# Tuning a minibinder against RuvA

The target is the bacterial Holliday junction branch migration complex subunit RuvA.

Target sequence: MIASLRGLLTEIGPGWCVVEAGGVGYLVSVSTHTAASLPARGAEVNLRTRQVVREDALMLFGFAQAEELRLFDLLIQVSGVGPRLALAVLSGLRPSALARALREEHVGALVAIPGIGRKTAERLIIELRDKLDGVAPVAAARESGVLPRSERFEDAVAALVRLGYTSAQAQESVRRVAGEAAEGSLEDLVRRALALLGKPAVTAR

Starting binder sequence: SRERERRREREREYERERRELDTMINKLRDRFFEAAEAGDPSEADDLLDSFVFNNRAFLRVERELARLRAQ

A model of the two together, with the target as the first chain:
């Protein structure tokens, strides 16, 4: 059982990377979230891994965080949820957000994930909501890293534009709340900015 | 040529991921407004959090596509 890999990160792609250890290049499937946390190509990386063996394939799944690996293991125990679907779930929701959606039975957040229908979402909730020991509470599990101020601003504006506000409305509202908030998640920034806005002009029809 | 072909394959993979994220984000947006209209603030808040998280992932994929195309 390959439980971890430490080596040279030689390639990175969407949902996968290659880690070279001892002259061997291992193809590792990763969530979008874990992929975003990888260092630059050529740097050393240390991933927690789960090996899944099938009749015609050996697959490695890699995780930067222990919580993500534990959720992966829980997810693959659910009937109808294989390793690739479990990885899709972890790509659609952070560990803390997934735990909250399961605990609070937020079916809508789950069915938005590709390959997850209502039946599967309800099964995930029923089977997993009481098995989330050791996954941090939502408040404590918010990402501890602070985005650069310019990236945080741009991402918040982009989110509000996607919600149907004009770029001018989004920029003004984000600028006002960003000046008052030294810390906080991107989600909190967007929520506070949204509270300053009325109904979006694009969707008022 | 071989290096160019690998770059094109990587680009197509990111484009697929971008499309999947776009579909999910639009569903989350629609469900968010539905929950907000129905007066369900707990579900609306969770849907908004998921929407913002996935939109950030979408933006990261777009940045990666831009980087690949600049090479």
């Amino acid at each position: 059982m390959i439980a971890s890999l430490r080596g040279l990160l030689t390639e990175i792609g969407p949902g996968w990377c290659v880690v070279e250890a001892g002259g061997v290049g291992y193809l590792v499937s990763v969530s979008t979230h874990t992929a975003a946390s990888l260092p630059a190509r050529g740097a050393e990386v240390n991933l927690r891994t789960r090996q899944v063996v099938r009749e015609d394939a050996l697959m490695l799944f890699g995780f930067a965080q222990a919580e993500e690996l534990r959720l992966f293991d829980l997810l693959i125990q659910v009937s109808g949820v294989g390793p690739r679907l479990a990885l899709a779930v972890l790509s659609g929701l952070r560990p803390s957000a997934l735990a909250r959606a399961l605990r609070e039975e937020h079916v809508g957040a789950l069915v938005a994930i590709p390959g997850i229908g209502r039946k599967t979402a309800e099964r995930l909730i029923i089977e997993l909501r009481d098995k989330l020991d050791g996954v941090a509470p939502v408040a404590a599990a918010r990402e501890s890293g602070v985005l650069p101020r310019s990236e945080r601003f741009e991402d918040a504006v982009a989110a509000l534009v996607r919600l149907g506000y004009t770029s001018a409305q989004a920029q003004e509202s984000v600028r006002r709340v960003a000046g008052e908030a030294a810390e906080g998640s991107l989600e909190d920034l967007v929520r506070r900015a949204l509270a300053l806005l009325g109904k979006p002009a694009v969707t008022a029809r | 040529s071989r290096e160019r072909e690998r770059r094109r394959e990587r680009e197509r993979e990111y484009e697929r991921e971008r499309r999947e994220l776009d579909t999910m984000i639009n569903k989350l947006r629609d469900r968010f407004f539905e929950a907000a209209e129905a007066g369900d603030p707990s579900e609306a808040d969770d849907l908004l959090d998921s929407f913002v998280f996935n939109n950030r992932a979408f933006l990261r994929v777009e940045r990666e596509l831009a980087r690949l195309r600049a090479q």

All structures and binding outcomes here are computed predictions, not laboratory measurements.

## 1. M24I, I25Q, N54Q

The variant with M24I, I25Q and N54Q is predicted to bind better than the starting design. Binder I24 keeps its contact with target P114 but leaves A112, and binder Q25 rests against target R162 as isoleucine did. At position 54, a hydrogen bond to the target's G92 backbone gives way to packing against S91 and G92. No single substitution can take the credit, and all three carry forward in the current lead.

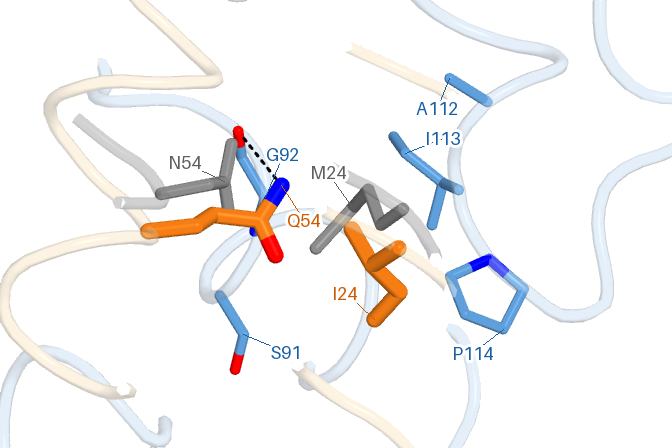
N54Q and M24I beside target S91, G92, A112 and P114, with old side chains in gray, new ones in orange and target residues in blue. Only one of the repeated predictions is pictured each time, with dashes for its possible hydrogen bonds; the discussion ignores those that don't recur across predictions.

## 2. D46W, Q54N, R56K

D46W, Q54N and R56K leave predicted binding about the same. Binder W46 trades aspartate's polar bonds to target R100 and H106 for broad contact with both and with nearby alanines. Binder N54 regains its backbone hydrogen bond, while K56 loses arginine's salt bridge to target D155. Gains and losses may cancel, and the current lead stays.

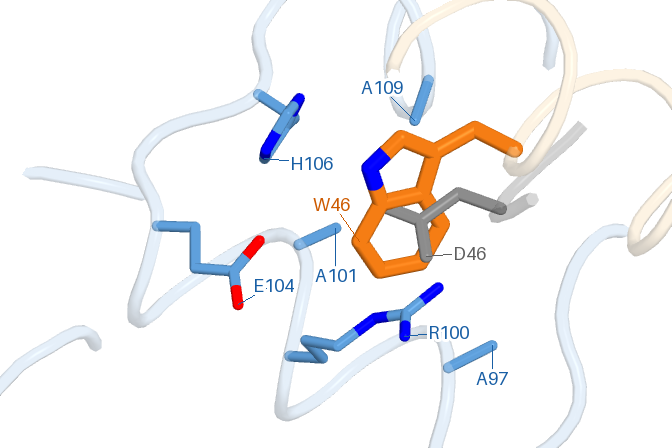
D46W among target A97, R100, A101, H106 and A109.

## 3. Q25W, F53D, R67Q

With Q25W, F53D and R67Q, predicted binding is far weaker. The variant cannot be placed reliably on the target, so its new contacts are unknown. In the current lead, F53 sits against target H33 and S91 through R94. Replacing that ring with a small, charged group that is costly to bury is a plausible cause, though the other substitutions may contribute.

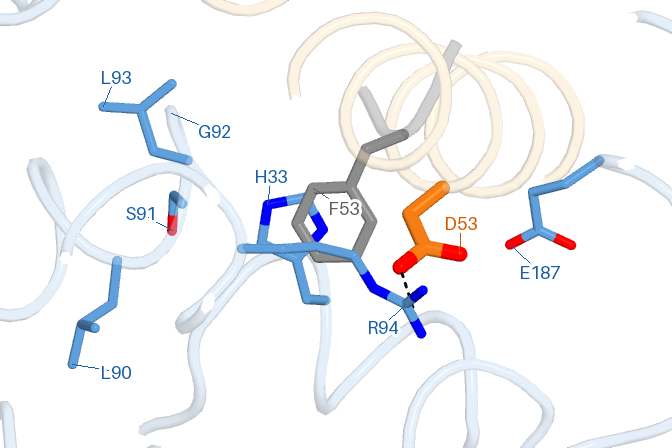
F53D with target H33, S91, G92, L93 and R94.

## 4. E13N, L28F, R60G

The combination of E13N, L28F and R60G comes out behind in the prediction. Binder F28 still meets target A112, but position 13 loses target P14, and position 60 loses target A35 and A36. The binder shifts, and its R10 parts from target E11 and W16. Glycine may also loosen the binder's second helix.

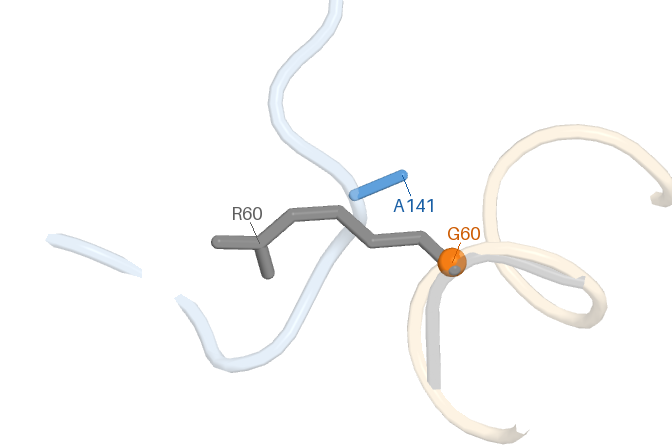
R60G near target A141, with the old binder superimposed on the new pose.

## 5. F33I, D49Y, S50D

F33I, D49Y and S50D together reduce predicted binding. Binder I33 loses the ring's contacts with target L163 and P200. Binder Y49 reaches target R94 and R142 but gives up salt bridges to R100 and R191. New bridges from binder D50 to target R94 and R100 apparently do not make up the difference.

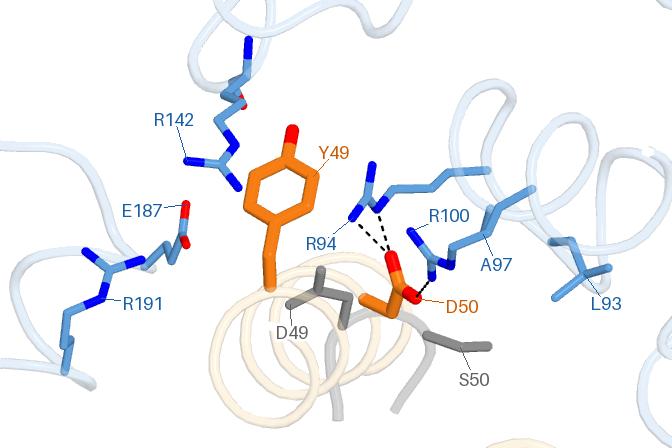
D49Y and S50D with target R94, R100, R142, E187 and R191.

## 6. Y14W

Y14W alone improves predicted binding. Tyrosine at this first-helix position lies against target G13 and P14, and the larger tryptophan also reaches I12. The extra nonpolar coverage probably helps, although contacts elsewhere rearrange too, including losses at target R162. This variant becomes the current lead.

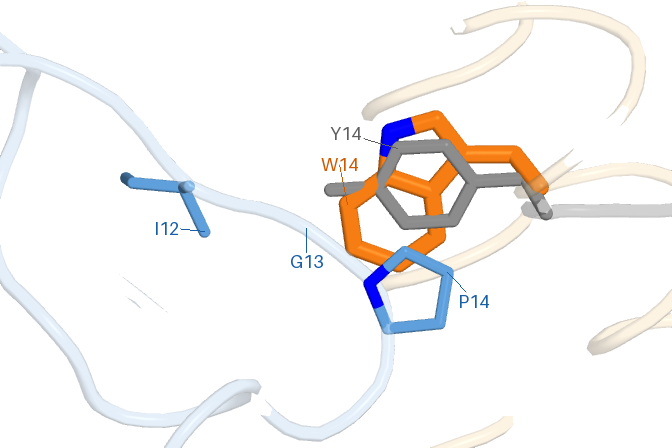
Y14W beside target I12, G13 and P14.

## 7. W14Y, F33Y, D46F

After W14Y, F33Y and D46F, predicted binding is essentially unchanged. Binder Y14 loses target I12, while binder Y33 adds a hydrogen bond to the target's L163 backbone. Binder F46 drops the hydrogen bond to target H106 and spreads across L93, A97, R100, A101, H106 and A109. A gain there could be hidden by the reversion at position 14. The variant is not kept.

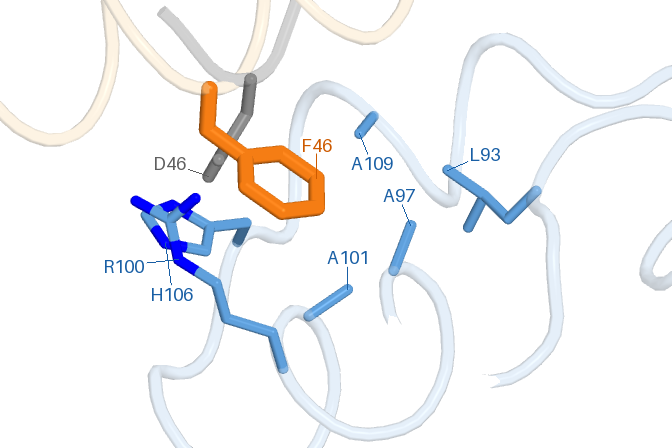
D46F among target L93, A97, R100, A101, H106 and A109.

## 8. E13Q, Q25T, D46F

The variant carrying E13Q, Q25T and D46F comes out ahead in the prediction and becomes the current lead. Binder Q13 keeps the contact with target P14, and binder T25 settles against target R162, which glutamine only grazed. Binder F46 covers the same patch as in variant 7, this time with W14 retained. The patch's leucine and alanines plausibly suit an aromatic ring better than aspartate, but the effect of F46 is not isolated.

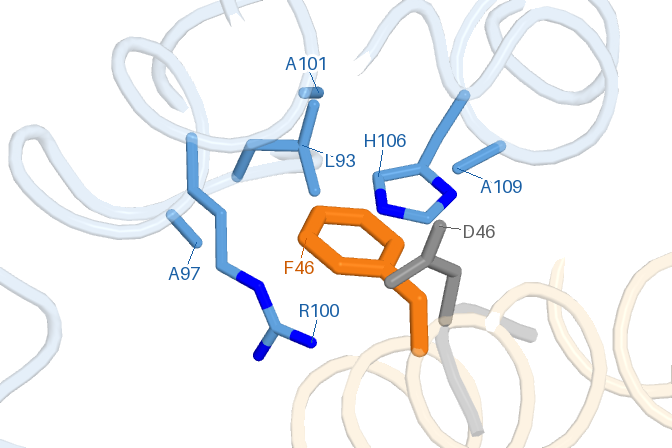
D46F with target L93, A97, R100, A101, H106 and A109 around it.

## 9. F32N, F46W, R63K

With F32N, F46W and R63K, the design is predicted to bind worse. Binder N32 loses phenylalanine's hydrophobic contacts with target L163 and L194, and binder W46 no longer meets target L93 or A109. Binder K63 keeps its positive charge but loses the salt bridges to target E151 and D155. Any of these losses could contribute.

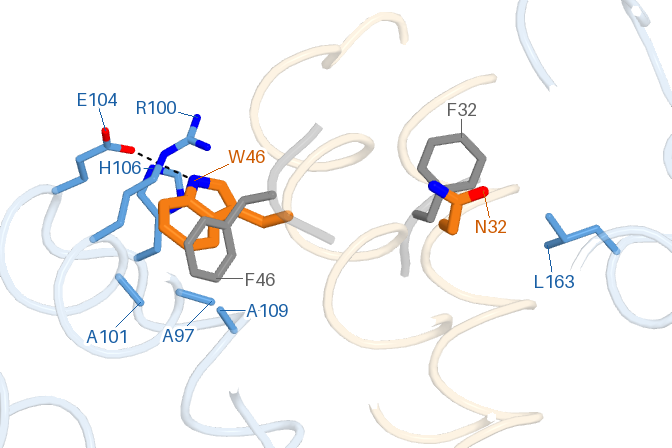
F46W and F32N with target A97, R100, H106, A109 and L163.

## 10. I24M

Restoring methionine through I24M makes little difference to predicted binding. Both side chains touch target P114, and methionine also reaches A112. The position seems to accept either hydrophobic residue, which suggests that M24I does not drive the gain in variant 1. The current lead keeps I24.

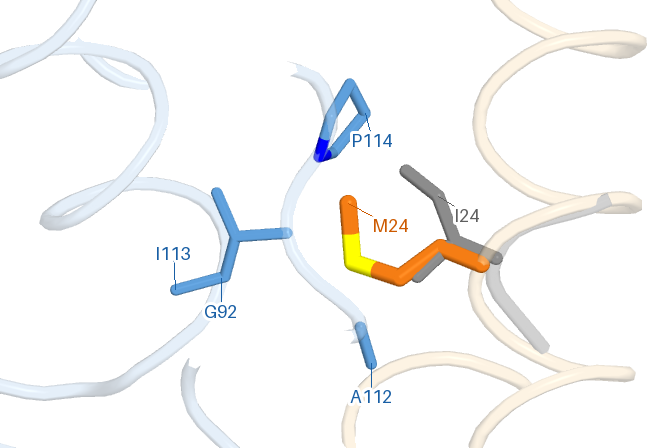
I24M near target A112, I113 and P114.

## 11. D22T, D49L, V52Y

D22T, D49L and V52Y greatly reduce predicted binding. Removing the two binder aspartates removes their salt bridges to target R162 and R191, respectively. Binder Y52 keeps valine's contacts with target L186, E187 and V190 and adds a backbone hydrogen bond. Lost charge pairing is a likely explanation, though tyrosine's bulk may also be a poor fit.

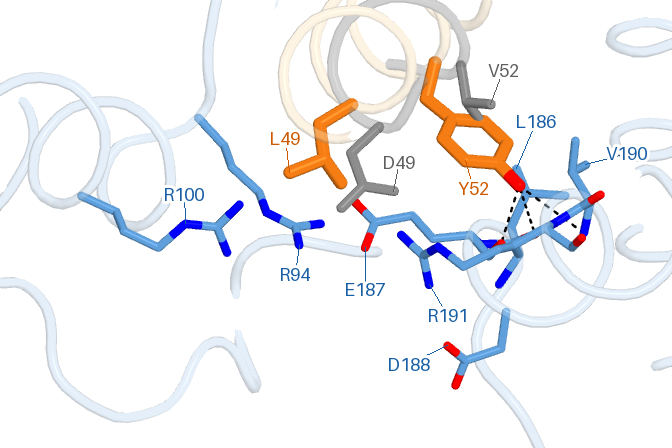
V52Y and D49L beside target L186, E187, V190 and R191.

## 12. F51Y

F51Y comes out roughly level in the prediction. Either ring lies against target A159, R162 and L163, and tyrosine adds a hydrogen bond to the A159 backbone. Such a bond may only repay the cost of taking a polar group out of water. F51 stays in the current lead.

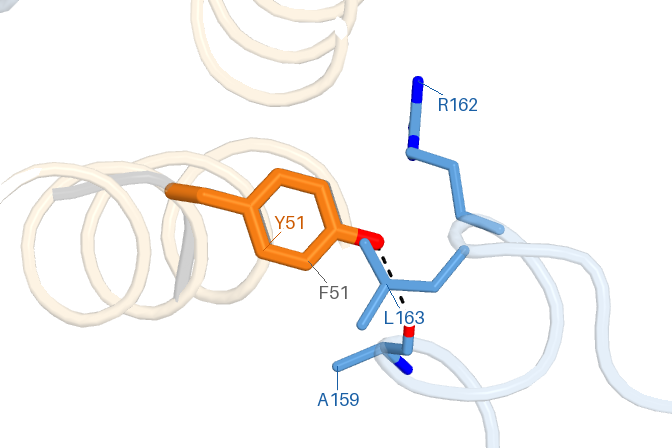
F51Y against target A159, R162 and L163.

## 13. R10L, W14Y, R29K

With R10L, W14Y and R29K, predicted binding holds about steady, and the current lead is retained. Binder L10 loses the salt bridge to target E11 but also removes a positive charge near target R41, perhaps an even trade. Binder Y14 still covers target G13 and P14, and binder K29 still meets target L163. Tryptophan no longer packs against target I12 in the current lead, so its earlier advantage may depend on context.

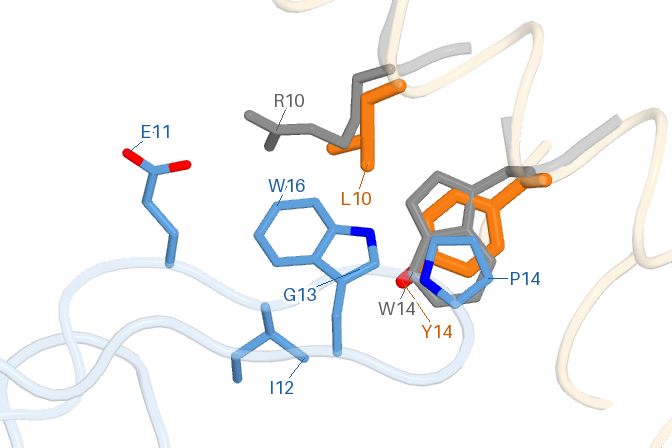
W14Y and R10L with target E11, G13, P14 and W16.

## 14. Q54H

The single substitution Q54H leaves the variant far behind in the prediction. Glutamine only brushes target S91 and G92, whereas histidine packs against G92, and binder E43, D45 and L47 each lose an interaction. A rigid ring near the target backbone might displace the second helix, but the local contacts do not explain so large a drop.

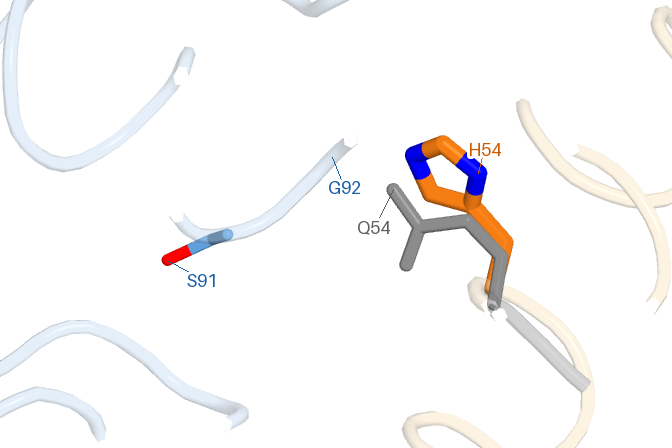
Q54H beside target S91 and G92.

## 15. Q13D

Q13D has no clear effect on predicted binding and is not carried forward. Aspartate touches target P14, as glutamine and glutamate do, so charge seems to matter little at this position.

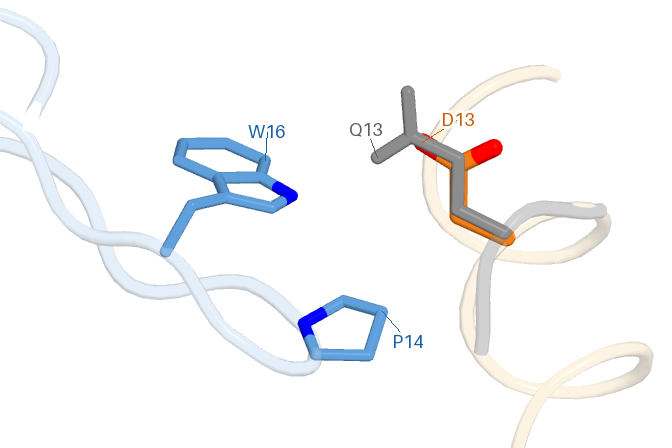
Q13D near target P14 and W16.

## 16. Q13D, L28R, L48K

Combining Q13D, L28R and L48K makes predicted binding much weaker. Q13D is neutral alone and still touches target P14, which points to the leucine substitutions. Binder R28 stays on target A112 and adds a backbone hydrogen bond, while binder K48 keeps target L194 but loses R191. Binder F32 also leaves target L194. Positive charges probably suit these sites poorly, especially beside the target's own R191.

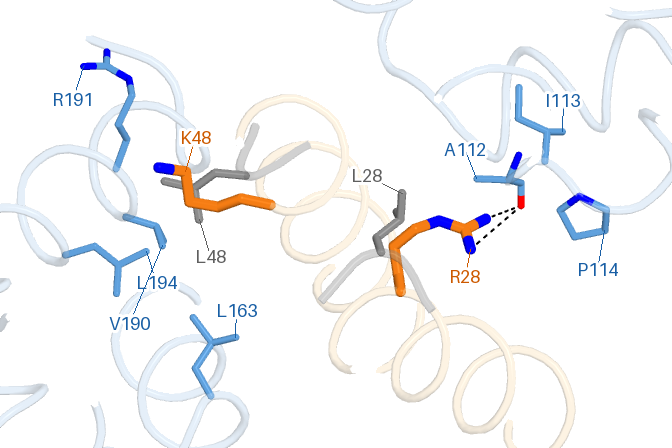
L48K and L28R with target A112, R191 and L194.

## The final design

Variant 8 is the best overall and is predicted to bind far better than the start. It carries E13Q, Y14W, M24I, I25T, D46F and N54Q, and its interface is modelled with confidence.

Final binder sequence: SRERERRRERERQWERERRELDTITNKLRDRFFEAAEAGDPSEADFLLDSFVFQNRAFLRVERELARLRAQ

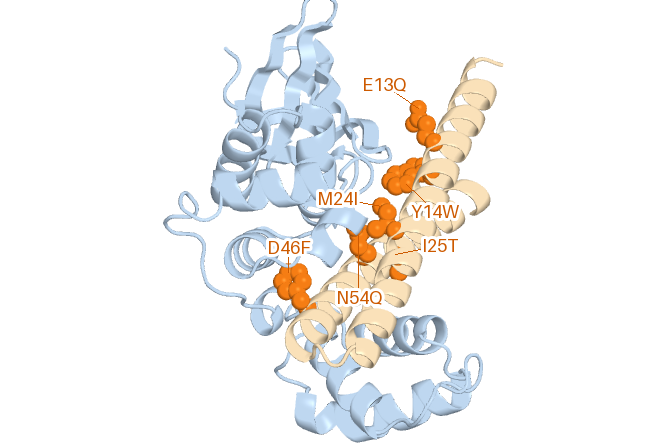
The final complex, with the target in pale blue, the binder in pale orange and side chains that differ from the start as orange spheres.

## What RuvA wants from a binder

The predictions favor a hydrophobic face centered on the second helix. Binder F46 covers the target patch around A97 and A109, binder F53 lies along target G92 to R94, and binder V52 meets target L186 and V190. Binder F32, L48 and F51 together cover target L163 and L194, and binder L28 rests on target A112. An aromatic residue at binder position 14 suits target G13 and P14, with tryptophan ahead in the only isolated comparison.

Around this face, the favored designs keep complementary charges: binder D22 for target R162, binder D45 and D49 for target R191, and binder R56 and R63 for target E151 and D155. Binder positions 13, 24 and 51 tolerate similar side chains.

The predictions argue most directly against histidine at binder position 54, where glutamine or asparagine is accepted. Less certainly, because these substitutions come in groups, they disfavor polar or charged residues at binder positions 28, 32, 48 and 53, loss of the aspartates at 22 and 49, and glycine at 60.